Minibinder variants against Tola_0795

A phenylalanine set in a loop, between an arginine and an aspartate, is the most distinctive residue of this site on the nucleotide-binding protein Tola_0795 from Tolumonas auensis. The site also takes in a nearby helix bearing another phenylalanine and several charged side chains.

Target sequence: MPSFDIVSEVAMNEVQNAVENANREIQTRFDFRGVDASFELNKEEIKMGADADFQLKQMIEILRDKIVKRGMDTSCLDVGDVEHSGKRYFQVVKLKQGIETDVAKKLIKIIKDAKIKVQTAIQGDEIRVTGKKRDDLQEAMALVRQAELGQAFQFTNFRD

Starting minibinder, 67 residues: EEEEDAALEEFKEFYRAFRETHARYARYGYSPREFRAMRRAFMRGMIEFLKDRFGDDWRRYLRFTLQ

Folding the sequences together gives this model.
Amino acid sequence: MPSFDIVSEVAMNEVQNAVENANREIQTRFDFRGVDASFELNKEEIKMGADADFQLKQMIEILRDKIVKRGMDTSCLDVGDVEHSGKRYFQVVKLKQGIETDVAKKLIKIIKDAKIKVQTAIQGDEIRVTGKKRDDLQEAMALVRQAELGQAFQFTNFRD
Amino acid sequence: EEEEDAALEEFKEFYRAFRETHARYARYGYSPREFRAMRRAFMRGMIEFLKDRFGDDWRRYLRFTLQ
Repeated sequence: MPSFDIVSEVAMNEVQNAVENANREIQTRFDFRGVDASFELNKEEIKMGADADFQLKQMIEILRDKIVKRGMDTSCLDVGDVEHSGKRYFQVVKLKQGIETDVAKKLIKIIKDAKIKVQTAIQGDEIRVTGKKRDDLQEAMALVRQAELGQAFQFTNFRD
Repeated sequence: EEEEDAALEEFKEFYRAFRETHARYARYGYSPREFRAMRRAFMRGMIEFLKDRFGDDWRRYLRFTLQ
């Protein structure tokens, strides 16, 4: 039977490139001159540090710009709370890699409530969608594209 | 002379870019206090750059910020 997978994947090599570009920008700007500011990518977290909280706001906008320029959707960024430690401010941006179970259940409910003739199964951090007709699969994909669940979704592993 | 002209053009470019960015941030949720802090940080960085590139004559180049 025809099938595809719903995934939410972040291209970590492109994230690394975006972080490098963000660091390059803050090294050239006057408003960051003499400021102890940096972005650090470690696994699926981008740690930002600065001398003031408004500088972290500026850095988030720089990061989002570089993410978009690498062709990514900024919804992959989960911006954490500002933490103040000593004379410095920190903020962690997490990358939303994969589909968590609660988001997966919401997607499945959306598809079920639309009464599209497909079967869905949670497979780790992905969702397998199976159906008899390609039109039904396309309809399910359209619903997922329209879902506003706080992260981007991609479709892969198309099978007949 | 050519080095001074090149540094001046670099300064003008950075200043223009900052003003453009700062105007966008005005629309998107920075408080007046945050704007003043951003302006102070930019002014410090700008003065440091001018001192590094033009030495004791650096104040002569501030006129390009009065427009």

All structures and binding outcomes here are computed rather than measured, with each change judged from a predicted model of the complex. Changes are always in the binder, and target residues are labelled as such. Each design is made from, and compared with, the best one so far, called the working design.

1. One would expect the Phe14→Gln variant to bind the target far more tightly than the starting design. The start has no reliable modelled placement, whereas Gln14, on binder helix 1, hydrogen-bonds to the backbone of target Thr28 and Phe30 and rests against target Arg29 and Phe30. Its amide probably satisfies backbone groups that a phenyl ring cannot. This becomes the working design.

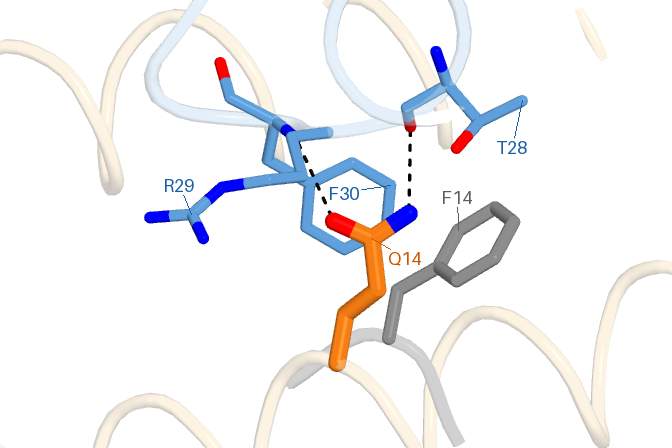
Phe14→Gln beside target Thr28, Arg29 and Phe30, with the old side chain gray, the new one orange and the target's residues blue. The close-ups each come from a single predicted structure, whose polar contacts are dashed; the text follows the consensus of the predictions, so the two can differ.

2. For Glu34→Trp + Phe42→Met + Phe49→Asp, we'd expect binding to be far weaker than the working design's. On binder helix 2, Glu34 normally forms a salt bridge with target Lys57, and both phenylalanines lie against target Phe30. The variant has no convincing docked arrangement. A carboxylate beside that ring is plausibly costly, though the changes cannot be separated.

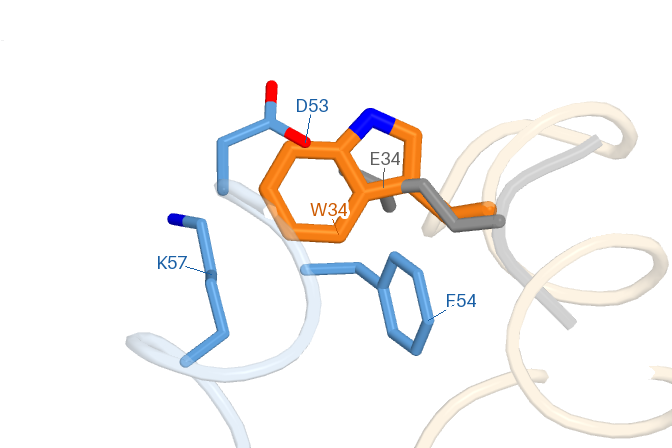
Glu34→Trp with target Asp53, Phe54 and Lys57.

3. Predicted affinity after Ala6→Glu + Ala41→Gln + Asp52→Glu is essentially unchanged. Position 6 has no lasting contact either way, Gln41 touches target Asp31 as alanine does, and Glu52 preserves the salt bridge to target Arg33. New hydrogen bonds elsewhere, to target Lys57 and Glu61, bring no evident benefit, and the changes are not kept.

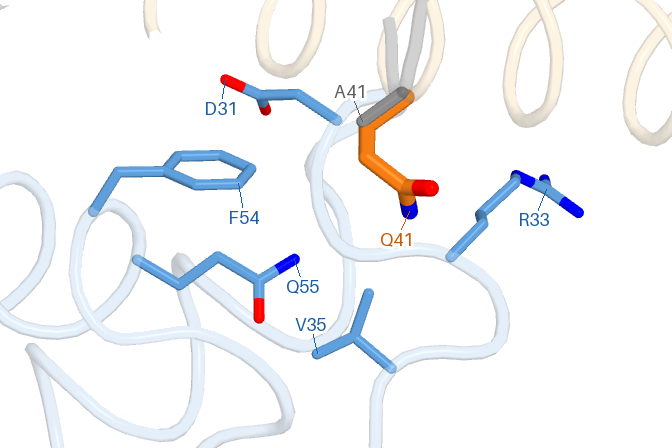
Ala41→Gln with target Asp31, Arg33, Val35, Phe54 and Gln55.

4. In terms of predicted binding, Phe11→Ile + Gly45→Ile + Asp52→Glu is a large step backward. In the working design, Phe11 leans on target Phe30 and Gly45 just grazes target Phe30 and Arg33. The variant cannot be placed with confidence. Since Glu52 is tolerated in design 3, suspicion falls on the isoleucines, and a branched side chain replacing glycine may crowd the target loop.

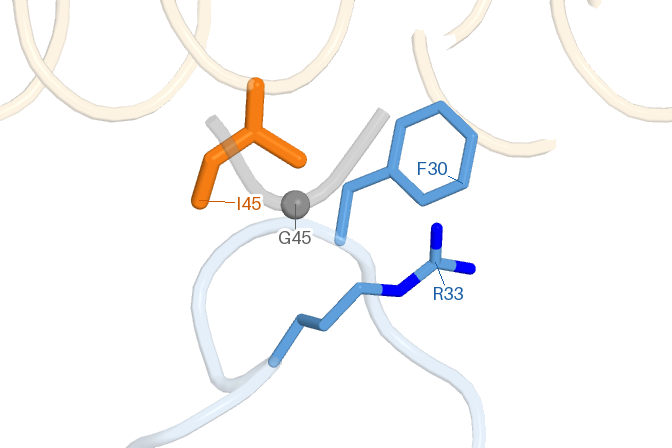
Gly45→Ile with target Phe30 and Arg33.

5. If Glu10→His is introduced, binding is predicted to stay about the same. Glu10 only brushes target Thr28, while histidine hydrogen-bonds to its backbone and contacts both it and target Phe30. Binder Gln14 loses its own bond to that backbone, however, so one interaction may simply replace another. The working design keeps Glu10.

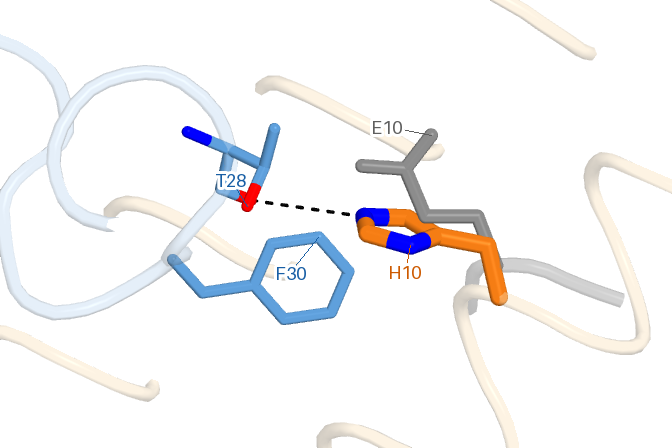
Glu10→His with target Thr28 and Phe30.

6. One would expect Glu10→Asn + Gln14→Tyr + Met46→Ile to bind far more weakly than the working design. The changes remove the amide that bonds to the target loop's backbone and the methionine lying against target Phe30, and no dependable complex emerges. An aromatic residue at 14 recalls the starting design, making tyrosine a likely but unisolated cause.

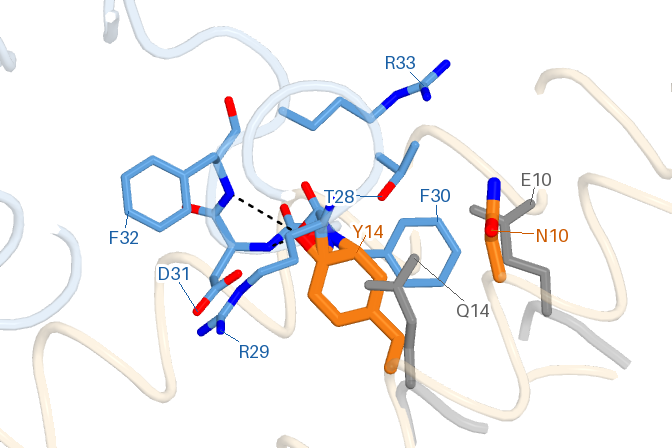
Gln14→Tyr and Glu10→Asn with target residues Thr28 through Arg33.

7. For Phe11→Arg + Gln14→Ile + Met46→Trp, we'd expect much weaker binding than the working design's. All the replaced residues touch target Phe30, and without them the binder's position is uncertain. Added charge, lost hydrogen bonding and extra bulk around one ring could each contribute.

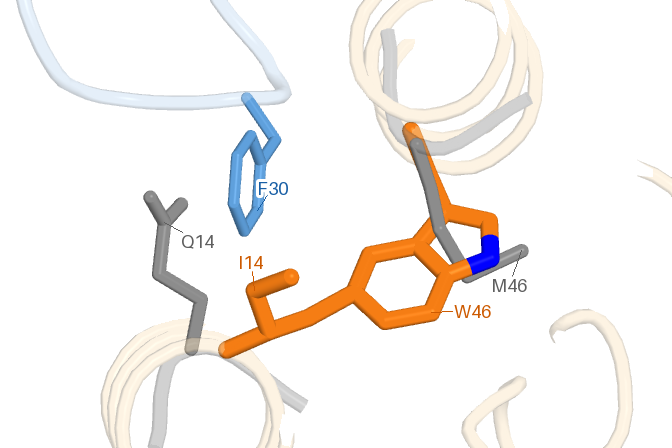
Gln14→Ile and Met46→Trp near target Phe30, with the old binder laid onto the new pose.

8. Modelled affinity after Gln14→Ile + Ala37→Trp + Phe49→Trp is reduced. The binder still docks, with Trp37 against target Phe54 and Trp49 against target Phe30, like the residues they replace. Ile14 touches target Thr28 and Phe30, but its side chain cannot hydrogen-bond to their backbone, and binder Phe42 loses contact with target Asp31. The missing bonds may explain the decline, although the tryptophans could share in it.

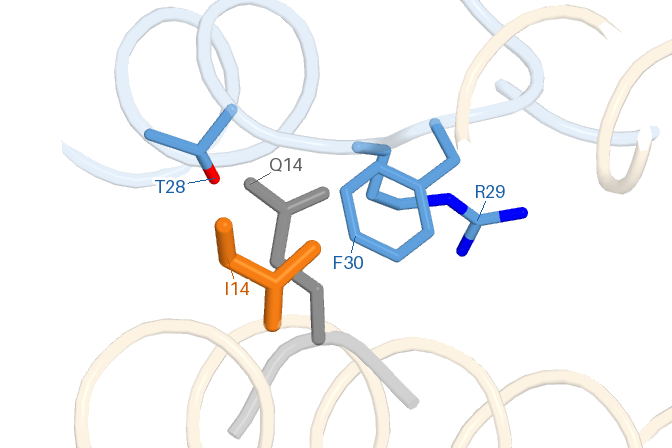
Gln14→Ile near target Thr28, Arg29 and Phe30, with the old binder superposed on the new pose.

9. In terms of computed binding, Tyr28→Glu + Glu34→Asn + Arg39→His + Asp52→Glu is neither a gain nor a loss. Asn34 removes a negative charge close to target Asp53 but gives up the salt bridge to target Lys57, effects that may cancel. Positions 28 and 39 make no consistent contact, Glu52 still pairs with target Arg33, and binder Arg24 gains a bridge to target Glu61. The working design stands.

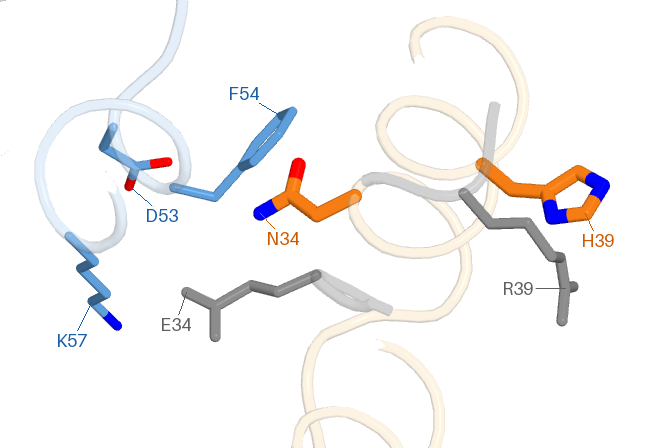
Glu34→Asn and Arg39→His with target Asp53, Phe54 and Lys57.

10. If Glu48→Trp is introduced, modelled binding stays about level. Glutamate scarcely reaches target Arg33, whereas the indole lies against it. Binder Asp52 meanwhile loses its salt bridge to the same arginine, which suggests an even trade. The change is not carried forward.

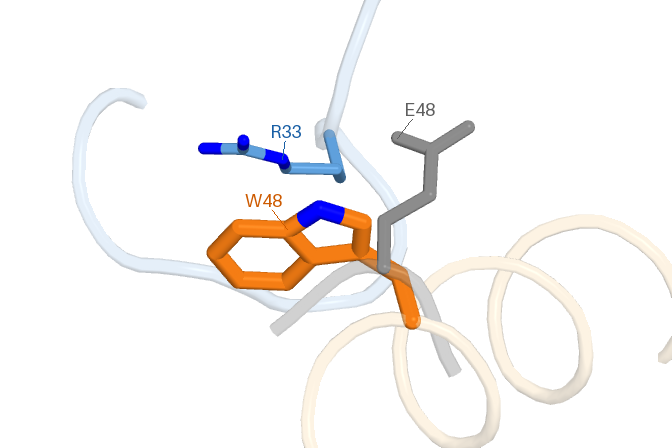
Glu48→Trp with target Arg33.

11. One would expect Met38→Trp + Phe42→Tyr + Gly45→Gln + Phe49→Leu to bind more weakly than the working design. Residue 38 leaves target Phe54 and Gln58 to hydrogen-bond with target Asp31. Gln45 bonds to the backbone of target Phe30, which Tyr42 and Leu49 still touch. The binder shifts, however, losing its salt bridges to target Lys57 and Arg33 and the contact of Ala37 with target Phe54. The new bonds apparently do not repay those losses.

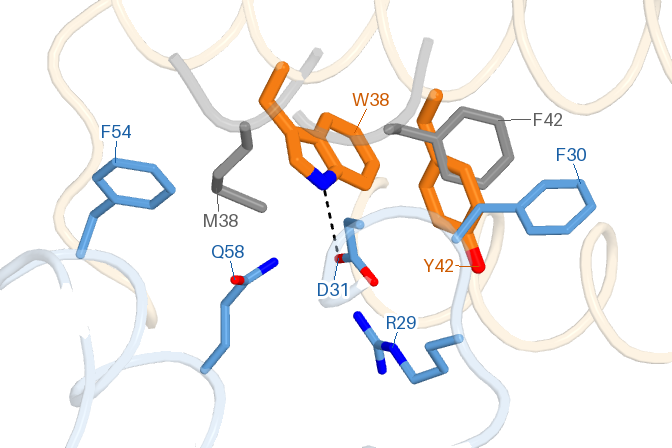
Phe42→Tyr and Met38→Trp with target Arg29, Phe30, Asp31, Phe54 and Gln58.

12. For Gln14→Trp + Tyr30→Thr + Ala41→Tyr + Glu48→Tyr, we'd expect binding to fall far below the working design's. Beforehand, Gln14 bonds to the target loop, binder Tyr30 rests on target Lys57 and Ala41 on target Asp31. Afterward, the model gives no trustworthy placement. This fits the other designs with an aromatic residue at 14, though the accompanying changes may also matter.

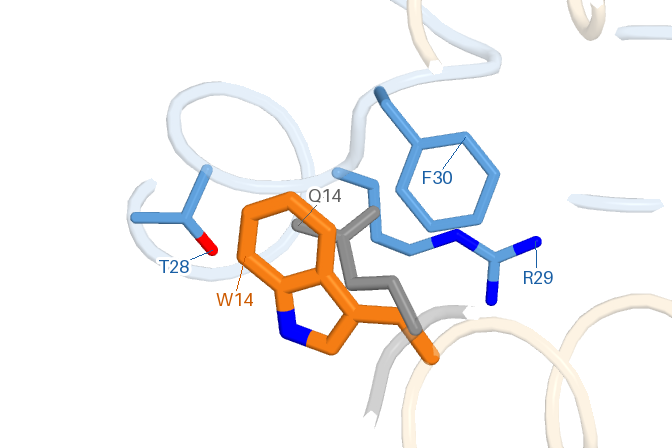
Gln14→Trp with target Thr28, Arg29 and Phe30.

13. Predicted affinity after Phe11→Ala + Tyr30→Met + Ala41→Gln is improved. Ala11 still touches target Phe30 despite its small size, and Met30, in a binder loop, reaches target Phe54 as well as Lys57. Gln41 keeps the contact with target Asp31, adds one with target Val35 and hydrogen-bonds to the backbone of target Arg33. In design 3 the same glutamine lacks that bond, so its value may depend on the other changes. This becomes the working design.

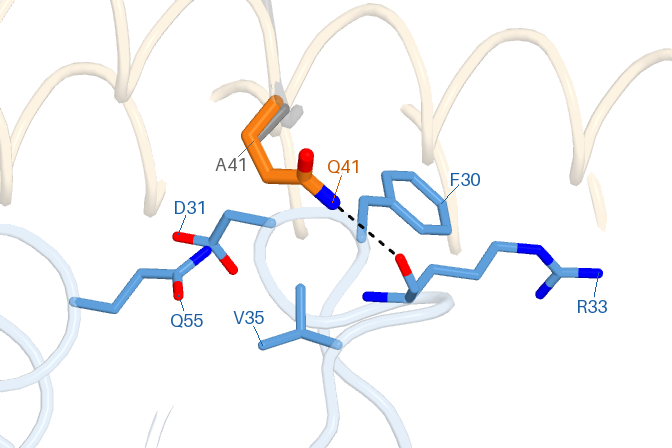
Ala41→Gln with target Phe30, Asp31, Arg33, Val35 and Gln55.

14. In terms of predicted binding, Tyr28→Glu neither helps nor hurts. Tyr28 lies against target Glu61 in the working design, and glutamate puts a like charge there instead. These contacts do not explain why there is no penalty. The change is not kept.

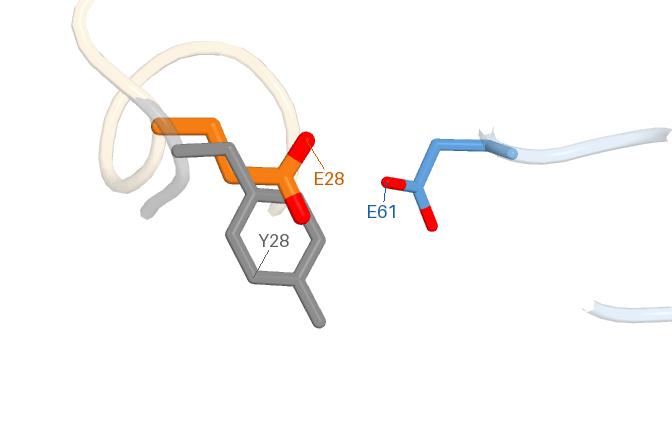
Tyr28→Glu with target Glu61.

15. If Ala11→Val is introduced, binding is expected to remain about the same. Either side chain contacts target Phe30. Binder Glu10, Ala17 and Phe18 gain contacts with the target loop while Met30 and Glu34 lose some with the target helix, perhaps leaving no net benefit. The working design retains alanine.

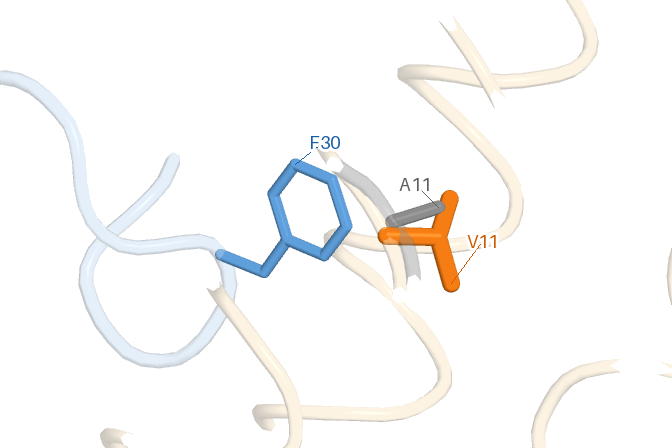
Ala11→Val with target Phe30.

16. One would expect Tyr28→Glu + Asp52→Glu + Arg53→Asn to bind about as tightly as the working design. Glu28 forms a salt bridge with target Arg64 but sits near the like charge of target Glu61, which binder Arg24 now pairs with. Glu52 keeps the bridge to target Arg33, and position 53 has no regular partner. Attraction and repulsion may roughly balance, and the working design is unchanged.

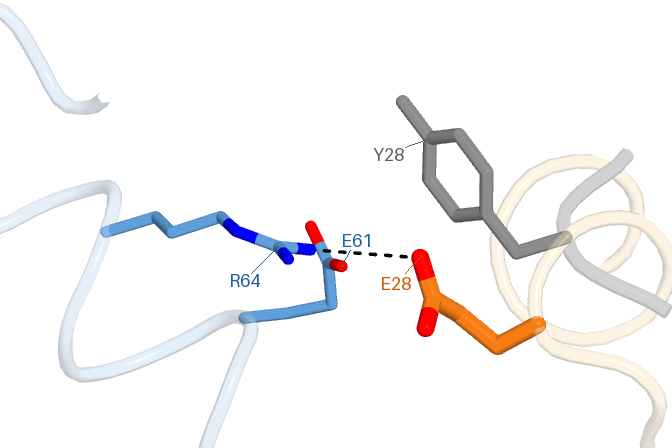
Tyr28→Glu with target Glu61 and Arg64.

17. For Asp5→Glu + Tyr28→Glu + Glu34→Lys + Asp52→Glu, we'd expect binding to be slightly stronger than the working design's. Lys34 turns a like-charge encounter with target Asp53 into a salt bridge, while Glu28 takes over the bridge to target Lys57. Glu52 still pairs with target Arg33, and position 5 makes no stable contact. Binder Arg24 and Tyr25 gain polar bonds to target Glu61, as does Gln41 to the backbone of target Asp31. Better charge matching is a plausible cause, though no change is isolated. All four are carried forward.

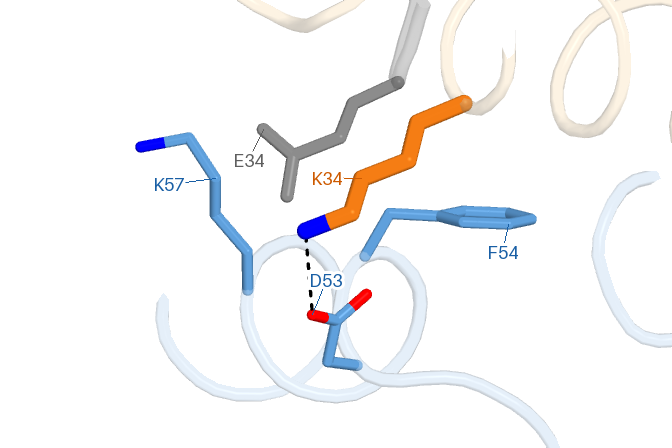
Glu34→Lys with target Asp53, Phe54 and Lys57.

18. Computed affinity after Tyr25→Trp + Met38→Phe + Met46→Leu + Arg60→Glu is reduced. Trp25 reaches target Phe54 but loses tyrosine's hydrogen bond to target Glu61. Phe38 adds contact with target Asp31, whose backbone bond to binder Gln41 disappears. Leu46 still touches target Phe30, and position 60 has no steady partner. The larger rings may be displacing useful polar contacts, and the changes are dropped.

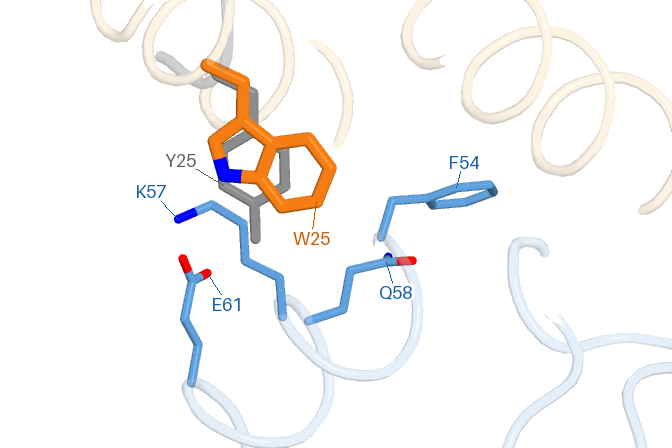
Tyr25→Trp with target Phe54, Lys57, Gln58 and Glu61.

The best design overall is design 17, which has a confidently modelled interface and is predicted to bind far better than the start. It carries Asp5→Glu + Phe11→Ala + Phe14→Gln + Tyr28→Glu + Tyr30→Met + Glu34→Lys + Ala41→Gln + Asp52→Glu.

Final sequence: EEEEEAALEEAKEQYRAFRETHARYAREGMSPRKFRAMRRQFMRGMIEFLKERFGDDWRRYLRFTLQ

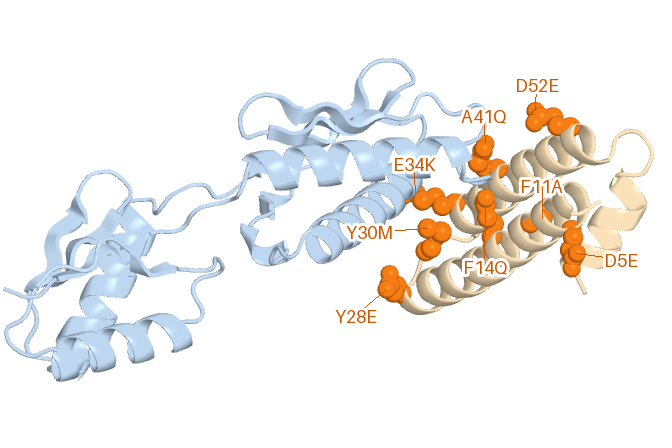
The whole final complex, with the target pale blue, the binder pale orange and the side chains that differ from the start as orange spheres.

The predictions favor a binder that surrounds target Phe30 with nonpolar side chains and hydrogen-bonds to the backbone around it. Gln14 has the clearest support, since that change alone brings a large predicted gain, and Gln41 bonds to the same loop farther along. Binder Phe42, Met46 and Phe49 enclose the ring, with alanine or valine sufficient at 11.

Along the target helix, the models favor Ala37 and Met38 against target Phe54, and Tyr25 bonded to target Glu61. Complementary charges complete the interface: binder Arg24 with target Glu61, Glu28 with target Lys57, Lys34 with target Asp53, and either acidic residue at 52 with target Arg33. These pairings appear to be refinements, since rearranging them moves predicted binding only slightly or not at all.

The predictions argue most clearly against an aromatic residue at 14. Isoleucine there, charges at 11 or 49, large rings at 38, and replacements of Gly45 or Met46 also appear only in designs predicted to bind more weakly, though always alongside other changes. An added contact seems worth little when it displaces an existing hydrogen bond or salt bridge.